# Side-chain changes in an antibody Fv designed against ribosomal protein uL11

The starting design was an antibody Fv modelled against large ribosomal subunit protein uL11 from Wolbachia pipientis wMel. All structures and outcomes described here were computed, and no affinity was measured.

Target: MSVIVAKINLLMEAGKAVPGPKIASVLGPRGIPVPKFCEAFNKVTSAANANYKVGDLVTVRISIKDDRSHDFTVSGPPVAYLLKQEAKLSKSSGNPGKELVAKLPMSAIIKVAKCKMVDMKVDNEDSAVKMVVGTAKSMGIEVVEG

Starting design: VH: DVQLQESGPGLVKPSQSLSLTCSVTGYSITSGSEWNWIRQFPGNKLEWMGYIDYIGDTSYNPSLKNRVSITRDTSKNQFFLKLNSVTAEDTARYYCTREAGSMLYWGQGTLVTVSA VL: DIVMTQSQKFMSTSVGDRVSITCKASQNVQNNLAWYQQKPGQSPKLLIYSASNRYTGVPDRFTGSGSGTDFTLTINNMKSEDLADYFCQQSWISPDTFGAGTKLELK

Structure prediction before any mutation:
């Protein structure tokens, strides 16, 4: 009797989860004790790994089952988030104020693609880049020479 | 239907180690939940000893002062208790439990007597 | 550690009575409080989770109330099969901790 009844995605800092009202409002109604969850998350995300380090923003995917049990997995931030951060970095060099109408060089696209290749089930950089370019276009980000 | 069944020796001599097995059916111990050992002393007092969770991480009651270890064999869907350096005060009924949503689902329990 | 206190170790009662068993936590556990019933020779069985929710198959004469640090299990219209030990438990913060139990006995 282990049917998934809910999925929750959160962005959290690896190794630095602290119980608070925002996390409690999401997890508490699902029967997840927030202090224990934070402890488990910090233990998992403080362990050495190739995907991220303590302090990095990571995606937590929580599955809630019909017996109120849960599990979670951790992956890096969504491609859209990483692209938004690159666009902000580009804007901080000169033009604050325009987040989702931006131009990114292909080198920034490749940087995001390499970061996400572990989470993507692709072994080929070209395929990962194509996926990231697709996401950038859907967000209104223009990919310029690179 | 999830079922938990404890097994192991019912008699242990002082200073030896107590080892118990919990066999789980109907749910994979890697699919979720915390998998606890809880003991009940004569006089009915309950003590949480620790867990191994679905990731394989452990947490132990500090009152047991590093005498306890909990391990698992995921291929057999089993988890294990080891309690070192036992004395007569460790005589209790030992339960394995599944913890989900802060609810405990108990096995049948197995009596362990520590006696010379 | 969060200390769970059940101040009544024994309670004498009669069939048909309304019985209230209390449990106090040394720290706020929100609604993370469960009640278990244990009859002689049996393992504990879940009655109430999340302070006030009856588990499947539990008669509606059992009600749980409270939040934070003060919790109560109430049995309305006490029946002879309700004679048992009752334990509260928190699992908000590790380690999980239990009350010392309250034993219901007939007068």

Residues are numbered sequentially along each chain, without an antibody numbering scheme. The Fv straddled a helix and neighbouring strands of the target. On the helix side, heavy E99 and light D96 formed salt bridges with target K36, light W92 covered target P33, V34 and P35, and CDR-H2 met target K43. On the strand side, heavy R98 paired with target D67, heavy M103 and light Y49 lay against target R68, and heavy Y54 reached target D71 and F72. Each variant was compared with its parent, the best design up to that point.

## 1. Heavy D53F

Heavy D53F ranked worse. This CDR-H2 aspartate had no consistent target contact, and the variant could not be placed reliably. The bulky ring may not have fitted among its neighbours in this parent.

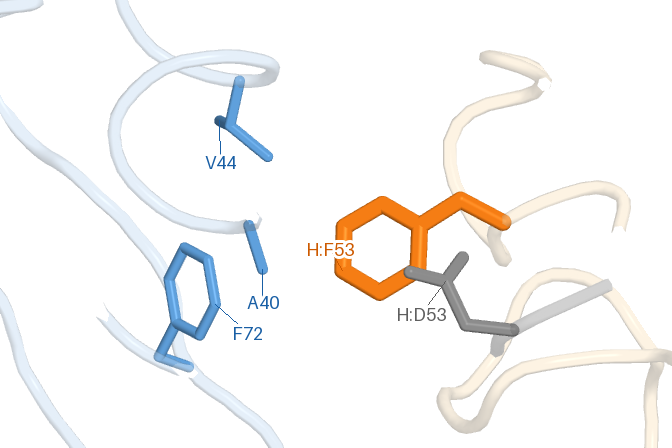
Heavy D53F near target A40, V44 and F72, with the old side chain gray, the new one orange and target residues blue. Here and below, any dashes link polar atoms that lie close in one sampled model; the description keeps to bonds found in a majority of the models.

## 2. Heavy A100S

Predicted binding was reduced by heavy A100S. The CDR-H3 alanine had rested against target S69, whereas the serine variant had no dependable pose. A hydroxyl may have been costly to bury there.

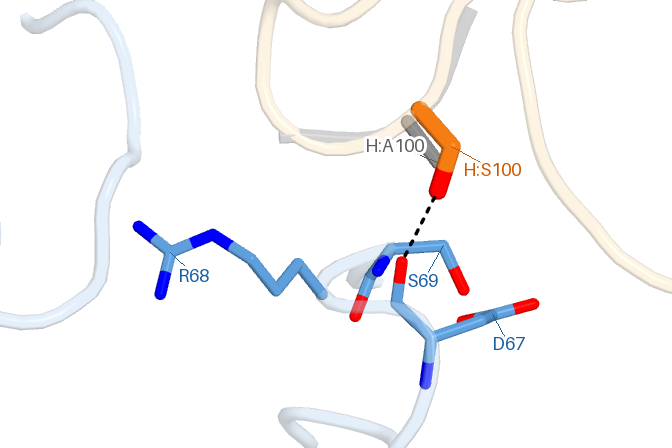
Heavy A100S beside target D67, R68 and S69.

## 3. Heavy E99S

Heavy E99S was predicted to be harmful. Short, neutral serine could not replace the CDR-H3 glutamate's salt bridge to target K36, which plausibly explains why the binding mode became uncertain.

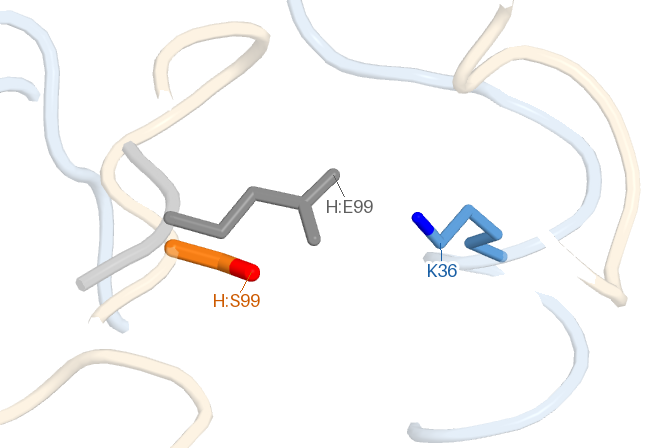
Heavy E99S and target K36.

## 4. Heavy Y54F/A100P/G101N

The heavy Y54F/A100P/G101N variant ranked worse, and its placement was unreliable. Phenylalanine lacked the hydroxyl of heavy Y54, which had hydrogen-bonded to the backbone of target F72. Proline and asparagine may also have restricted CDR-H3, where heavy G101 had made a main-chain hydrogen bond with target R68. These effects could not be separated.

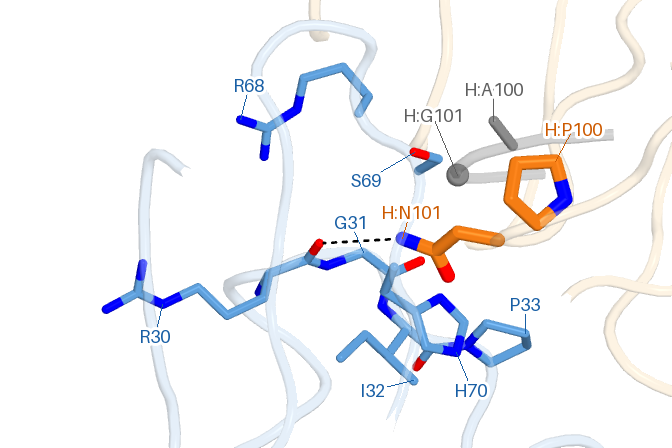
Heavy A100P/G101N with target R30 to P33 and R68 to H70.

## 5. Heavy S33N

Heavy S33N was expected to enhance affinity. The CDR-H1 serine had only grazed target S69, but the longer asparagine hydrogen-bonded to it. That bond apparently outweighed the loss of contact between heavy A100 and the same residue. This variant became the parent.

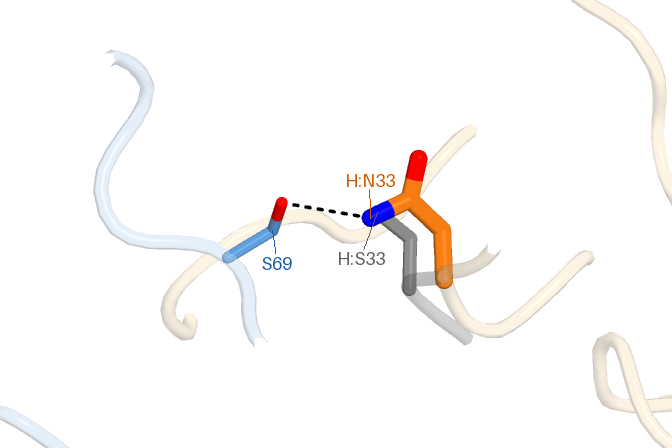
Heavy S33N beside target S69.

## 6. Heavy E34Y/D53F/D57Y

Heavy E34Y/D53F/D57Y was predicted to diminish binding sharply. Of the three acids, only heavy D57 had steadily touched the target, at K43. No trustworthy pose emerged, and three added rings may have crowded CDR-H1 and CDR-H2 in this parent.

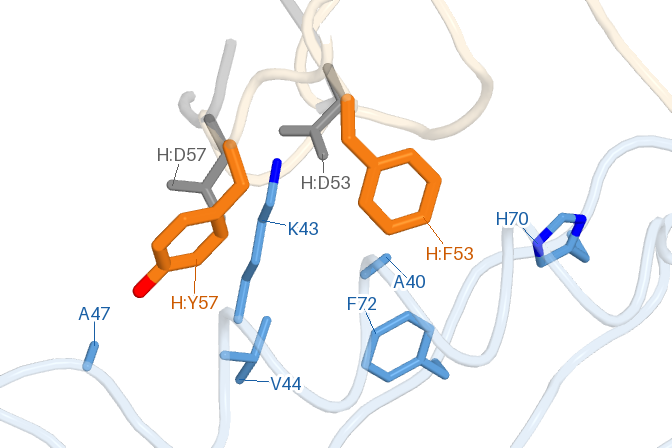
Heavy D53F/D57Y near target A40, K43, V44, A47, H70 and F72.

## 7. Heavy D53F/D57Y/S102M

With heavy D53F/D57Y/S102M, predicted binding was again greatly reduced. The two CDR-H2 rings were accompanied by methionine at a CDR-H3 position that had only brushed target P33. The complex was too uncertain to attribute the loss to any one change.

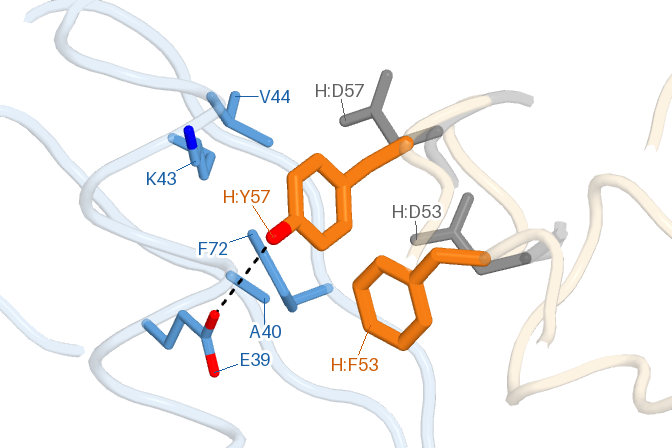
Heavy D53F/D57Y near target E39, A40, K43, V44 and F72.

## 8. Heavy E34Y

Alone, heavy E34Y ranked far worse. The glutamate had no stable target contact and the variant had no settled pose, so contacts offered no explanation. The ring may have lacked room among the binder's existing side chains.

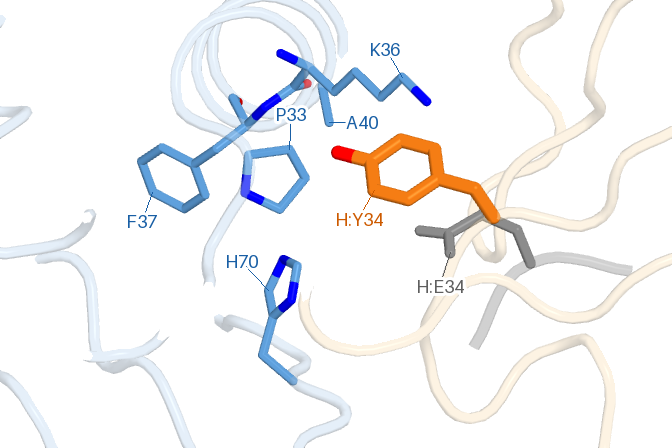
Heavy E34Y with target P33, K36, F37, A40 and H70.

## 9. Heavy G32Q

Heavy G32Q was expected to reduce affinity substantially. This CDR-H1 glycine had marginal contact with target K65, and the variant could not be positioned with confidence. A side chain may have obstructed the loop's approach or disfavored its backbone shape.

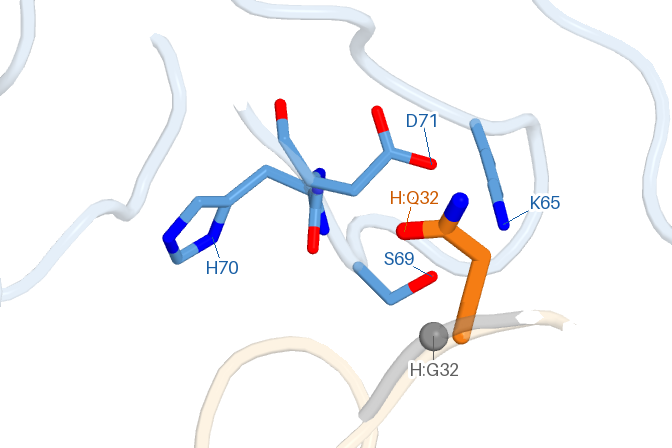
Heavy G32Q laid onto the parent's pose, near target K65, S69, H70 and D71.

## 10. Heavy E34Y/Y51N/Y54Q

Heavy E34Y/Y51N/Y54Q ranked better. Heavy Y34 now lay against target K36, heavy Q54 hydrogen-bonded to target D71 in place of the tyrosine's contacts, and heavy position 51 still had no steady target contact. Heavy N33 traded its bond to target S69 for packing there and a bond to the backbone of target H70. Heavy Y27 gained a hydrogen bond to target D67, while heavy S31 lost one to target K65 and light S91 lost one to target K36.

Since heavy E34Y alone had ranked far worse, removing one or both of the other tyrosines may have made room for it. All three changes were carried forward.

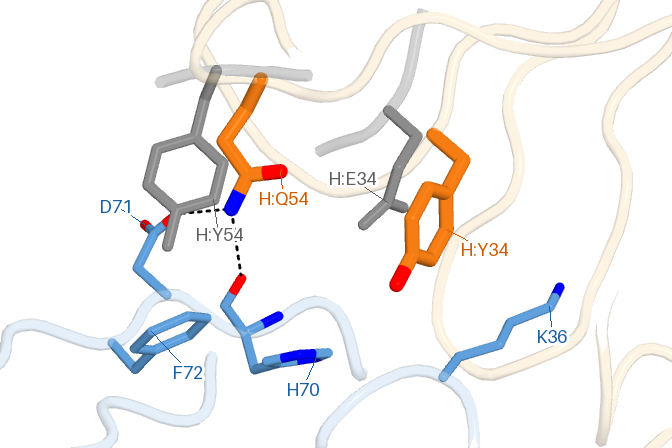
Heavy E34Y/Y54Q with target K36, H70, D71 and F72.

## 11. Heavy Q54L/I55D and light S91D

Combining heavy Q54L/I55D with light S91D was predicted to be very harmful, and left the pose unresolved. Leucine could not reproduce the glutamine's bond to target D71, and heavy D55 brought charge near hydrophobic target V44. Light S91, whose backbone had bonded to target K36, became another acid in an already acidic cluster. Any of these could have contributed.

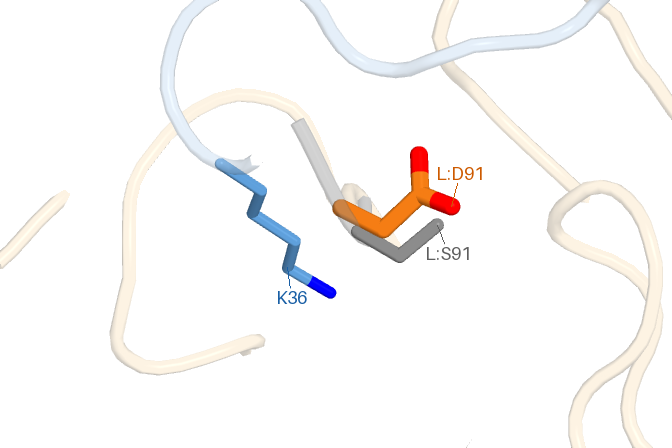
Light S91D laid onto the parent's pose, beside target K36.

## 12. Heavy G32T/T58S and light D96A

Predicted binding fell steeply with heavy G32T/T58S and light D96A. The two heavy residues had only skimmed target S69 and K43, respectively, whereas light D96 had a salt bridge to target K36. Removing that charge and again replacing the glycine were both plausible reasons why no reliable complex was obtained.

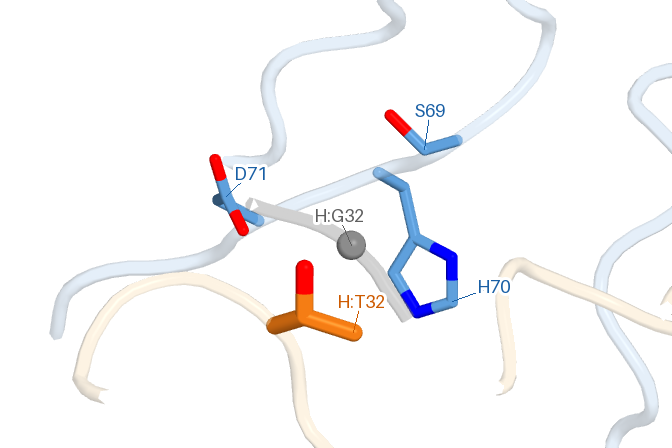
Heavy G32T near target S69, H70 and D71.

## 13. Heavy D57Y

Predicted binding was improved by heavy D57Y. Aspartate had touched only target K43, while tyrosine extended to target V44, and heavy S59 gained a hydrogen bond to the same lysine. A ring appeared to suit the nonpolar surface of the lysine stem and valine. The earlier losses involving this change had come with other changes and a different parent. It was retained.

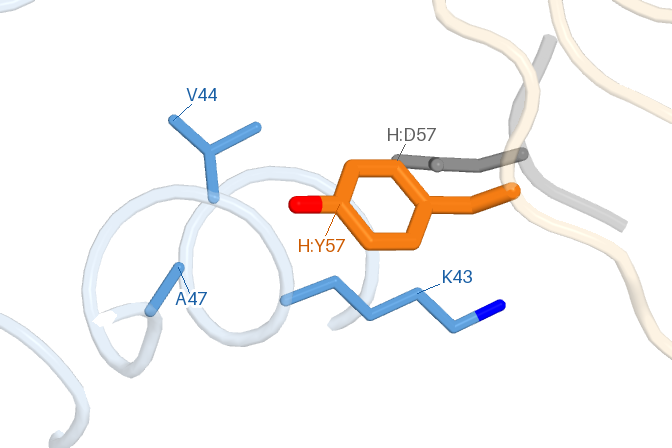
Heavy D57Y with target K43, V44 and A47.

## 14. Heavy R98L and light W92Y

Heavy R98L with light W92Y ranked far worse and gave no credible pose. Leucine removed the salt bridge to target D67, and tyrosine offered a smaller ring to target P33, V34 and P35. Either change could have been responsible.

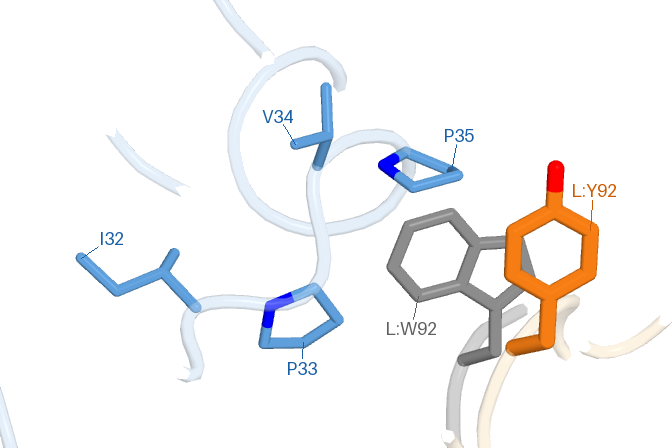
Light W92Y laid onto the parent's pose, beside target I32, P33, V34 and P35.

## 15. Light N32G

Light N32G left predicted binding essentially unchanged. The CDR-L1 asparagine had scarcely reached target P33 and glycine made no lasting contact, suggesting a peripheral position. The parent was kept.

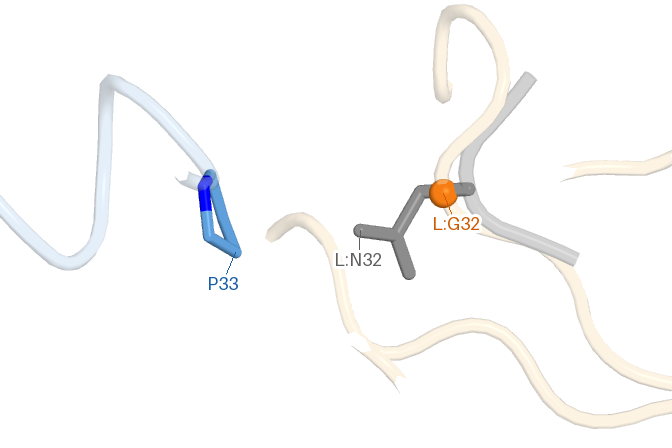
Light N32G near target P33.

## 16. Heavy D53F/I55G

Heavy D53F/I55G was predicted to boost binding. Phenylalanine settled against target A40 and K43, where aspartate had no regular contact, and glycine gave up a slight contact with target V44. Heavy Y57 reached target A47, the backbone of heavy G32 bonded to target D71, and heavy Q54 bonded to the backbone of target F72. Light W92 lost contact with target V34, and light S91 lost its backbone bond to target K36.

Every previous variant containing heavy D53F had ranked worse, so the glycine, the inherited changes or both may have accommodated the ring. The pair was carried forward.

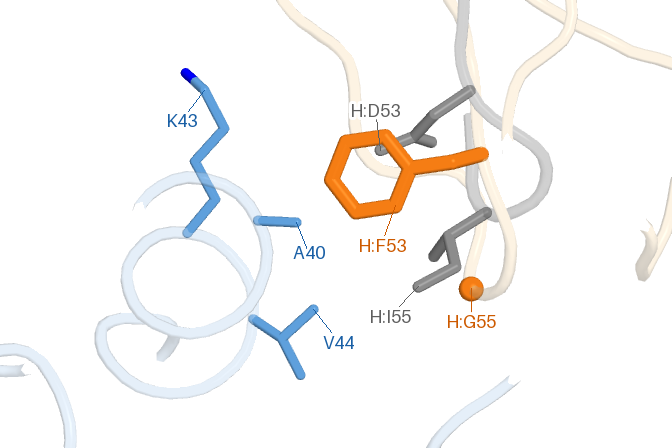
Heavy D53F/I55G with target A40, K43 and V44.

## 17. Heavy F53Y/Q54Y and light W92Y

Heavy F53Y/Q54Y with light W92Y was expected to reduce affinity greatly. Heavy Y53 kept target A40 but exchanged target K43 for V44 and F72. Heavy Y54 preserved the glutamine's contacts with target F72 and also touched target D71, while light Y92 still covered target P33 and P35. Heavy Y34 and S59 gained hydrogen bonds to the target's K36 backbone and E39, respectively, and light S91 lost one to target K36. These contacts did not explain so large a decline, and the parent was kept.

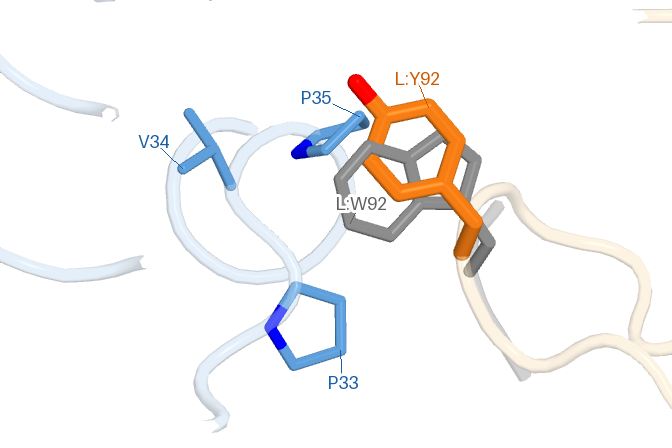
Light W92Y beside target P33, V34 and P35.

## The best design and what the predictions favor

Variant 16, carrying heavy S33N/E34Y/Y51N/D53F/Y54Q/I55G/D57Y and the original light chain, was best overall. It ranked far better than the start, with a moderately confident predicted interface.

Final design: VH: DVQLQESGPGLVKPSQSLSLTCSVTGYSITSGNYWNWIRQFPGNKLEWMGNIFQGGYTSYNPSLKNRVSITRDTSKNQFFLKLNSVTAEDTARYYCTREAGSMLYWGQGTLVTVSA VL: DIVMTQSQKFMSTSVGDRVSITCKASQNVQNNLAWYQQKPGQSPKLLIYSASNRYTGVPDRFTGSGSGTDFTLTINNMKSEDLADYFCQQSWISPDTFGAGTKLELK

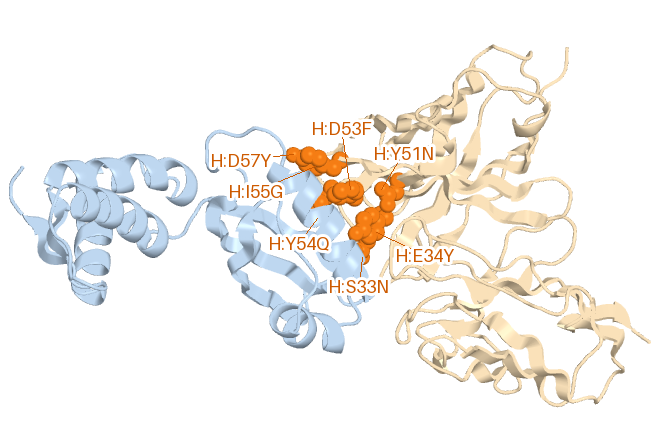
The final complex, with the target pale blue, the binder pale orange and side chains that differ from the start as orange spheres.

The predictions favored surrounding target K36 with acids at heavy 99 and light 96, joined by tyrosine at heavy 34. Along the helix, target A40, K43, V44 and A47 suited rings at heavy 53 and 57, while light W92 and I93 covered the proline patch at target P33 and P35. The strand from target S69 to F72 suited hydrogen-bonding amides at heavy 33 and 54. At the adjoining turn, heavy R98 paired with target D67, and heavy M103 and light Y49 flanked target R68.

The predictions argued against removing the salt bridges, enlarging heavy G32, or altering heavy A100, G101 or light W92, although several of these changes were tested only in combination. They also discouraged adding rings without regard to their neighbours: those at heavy 34 and 53 appeared in better-ranked variants only when nearby binder residues had been made smaller.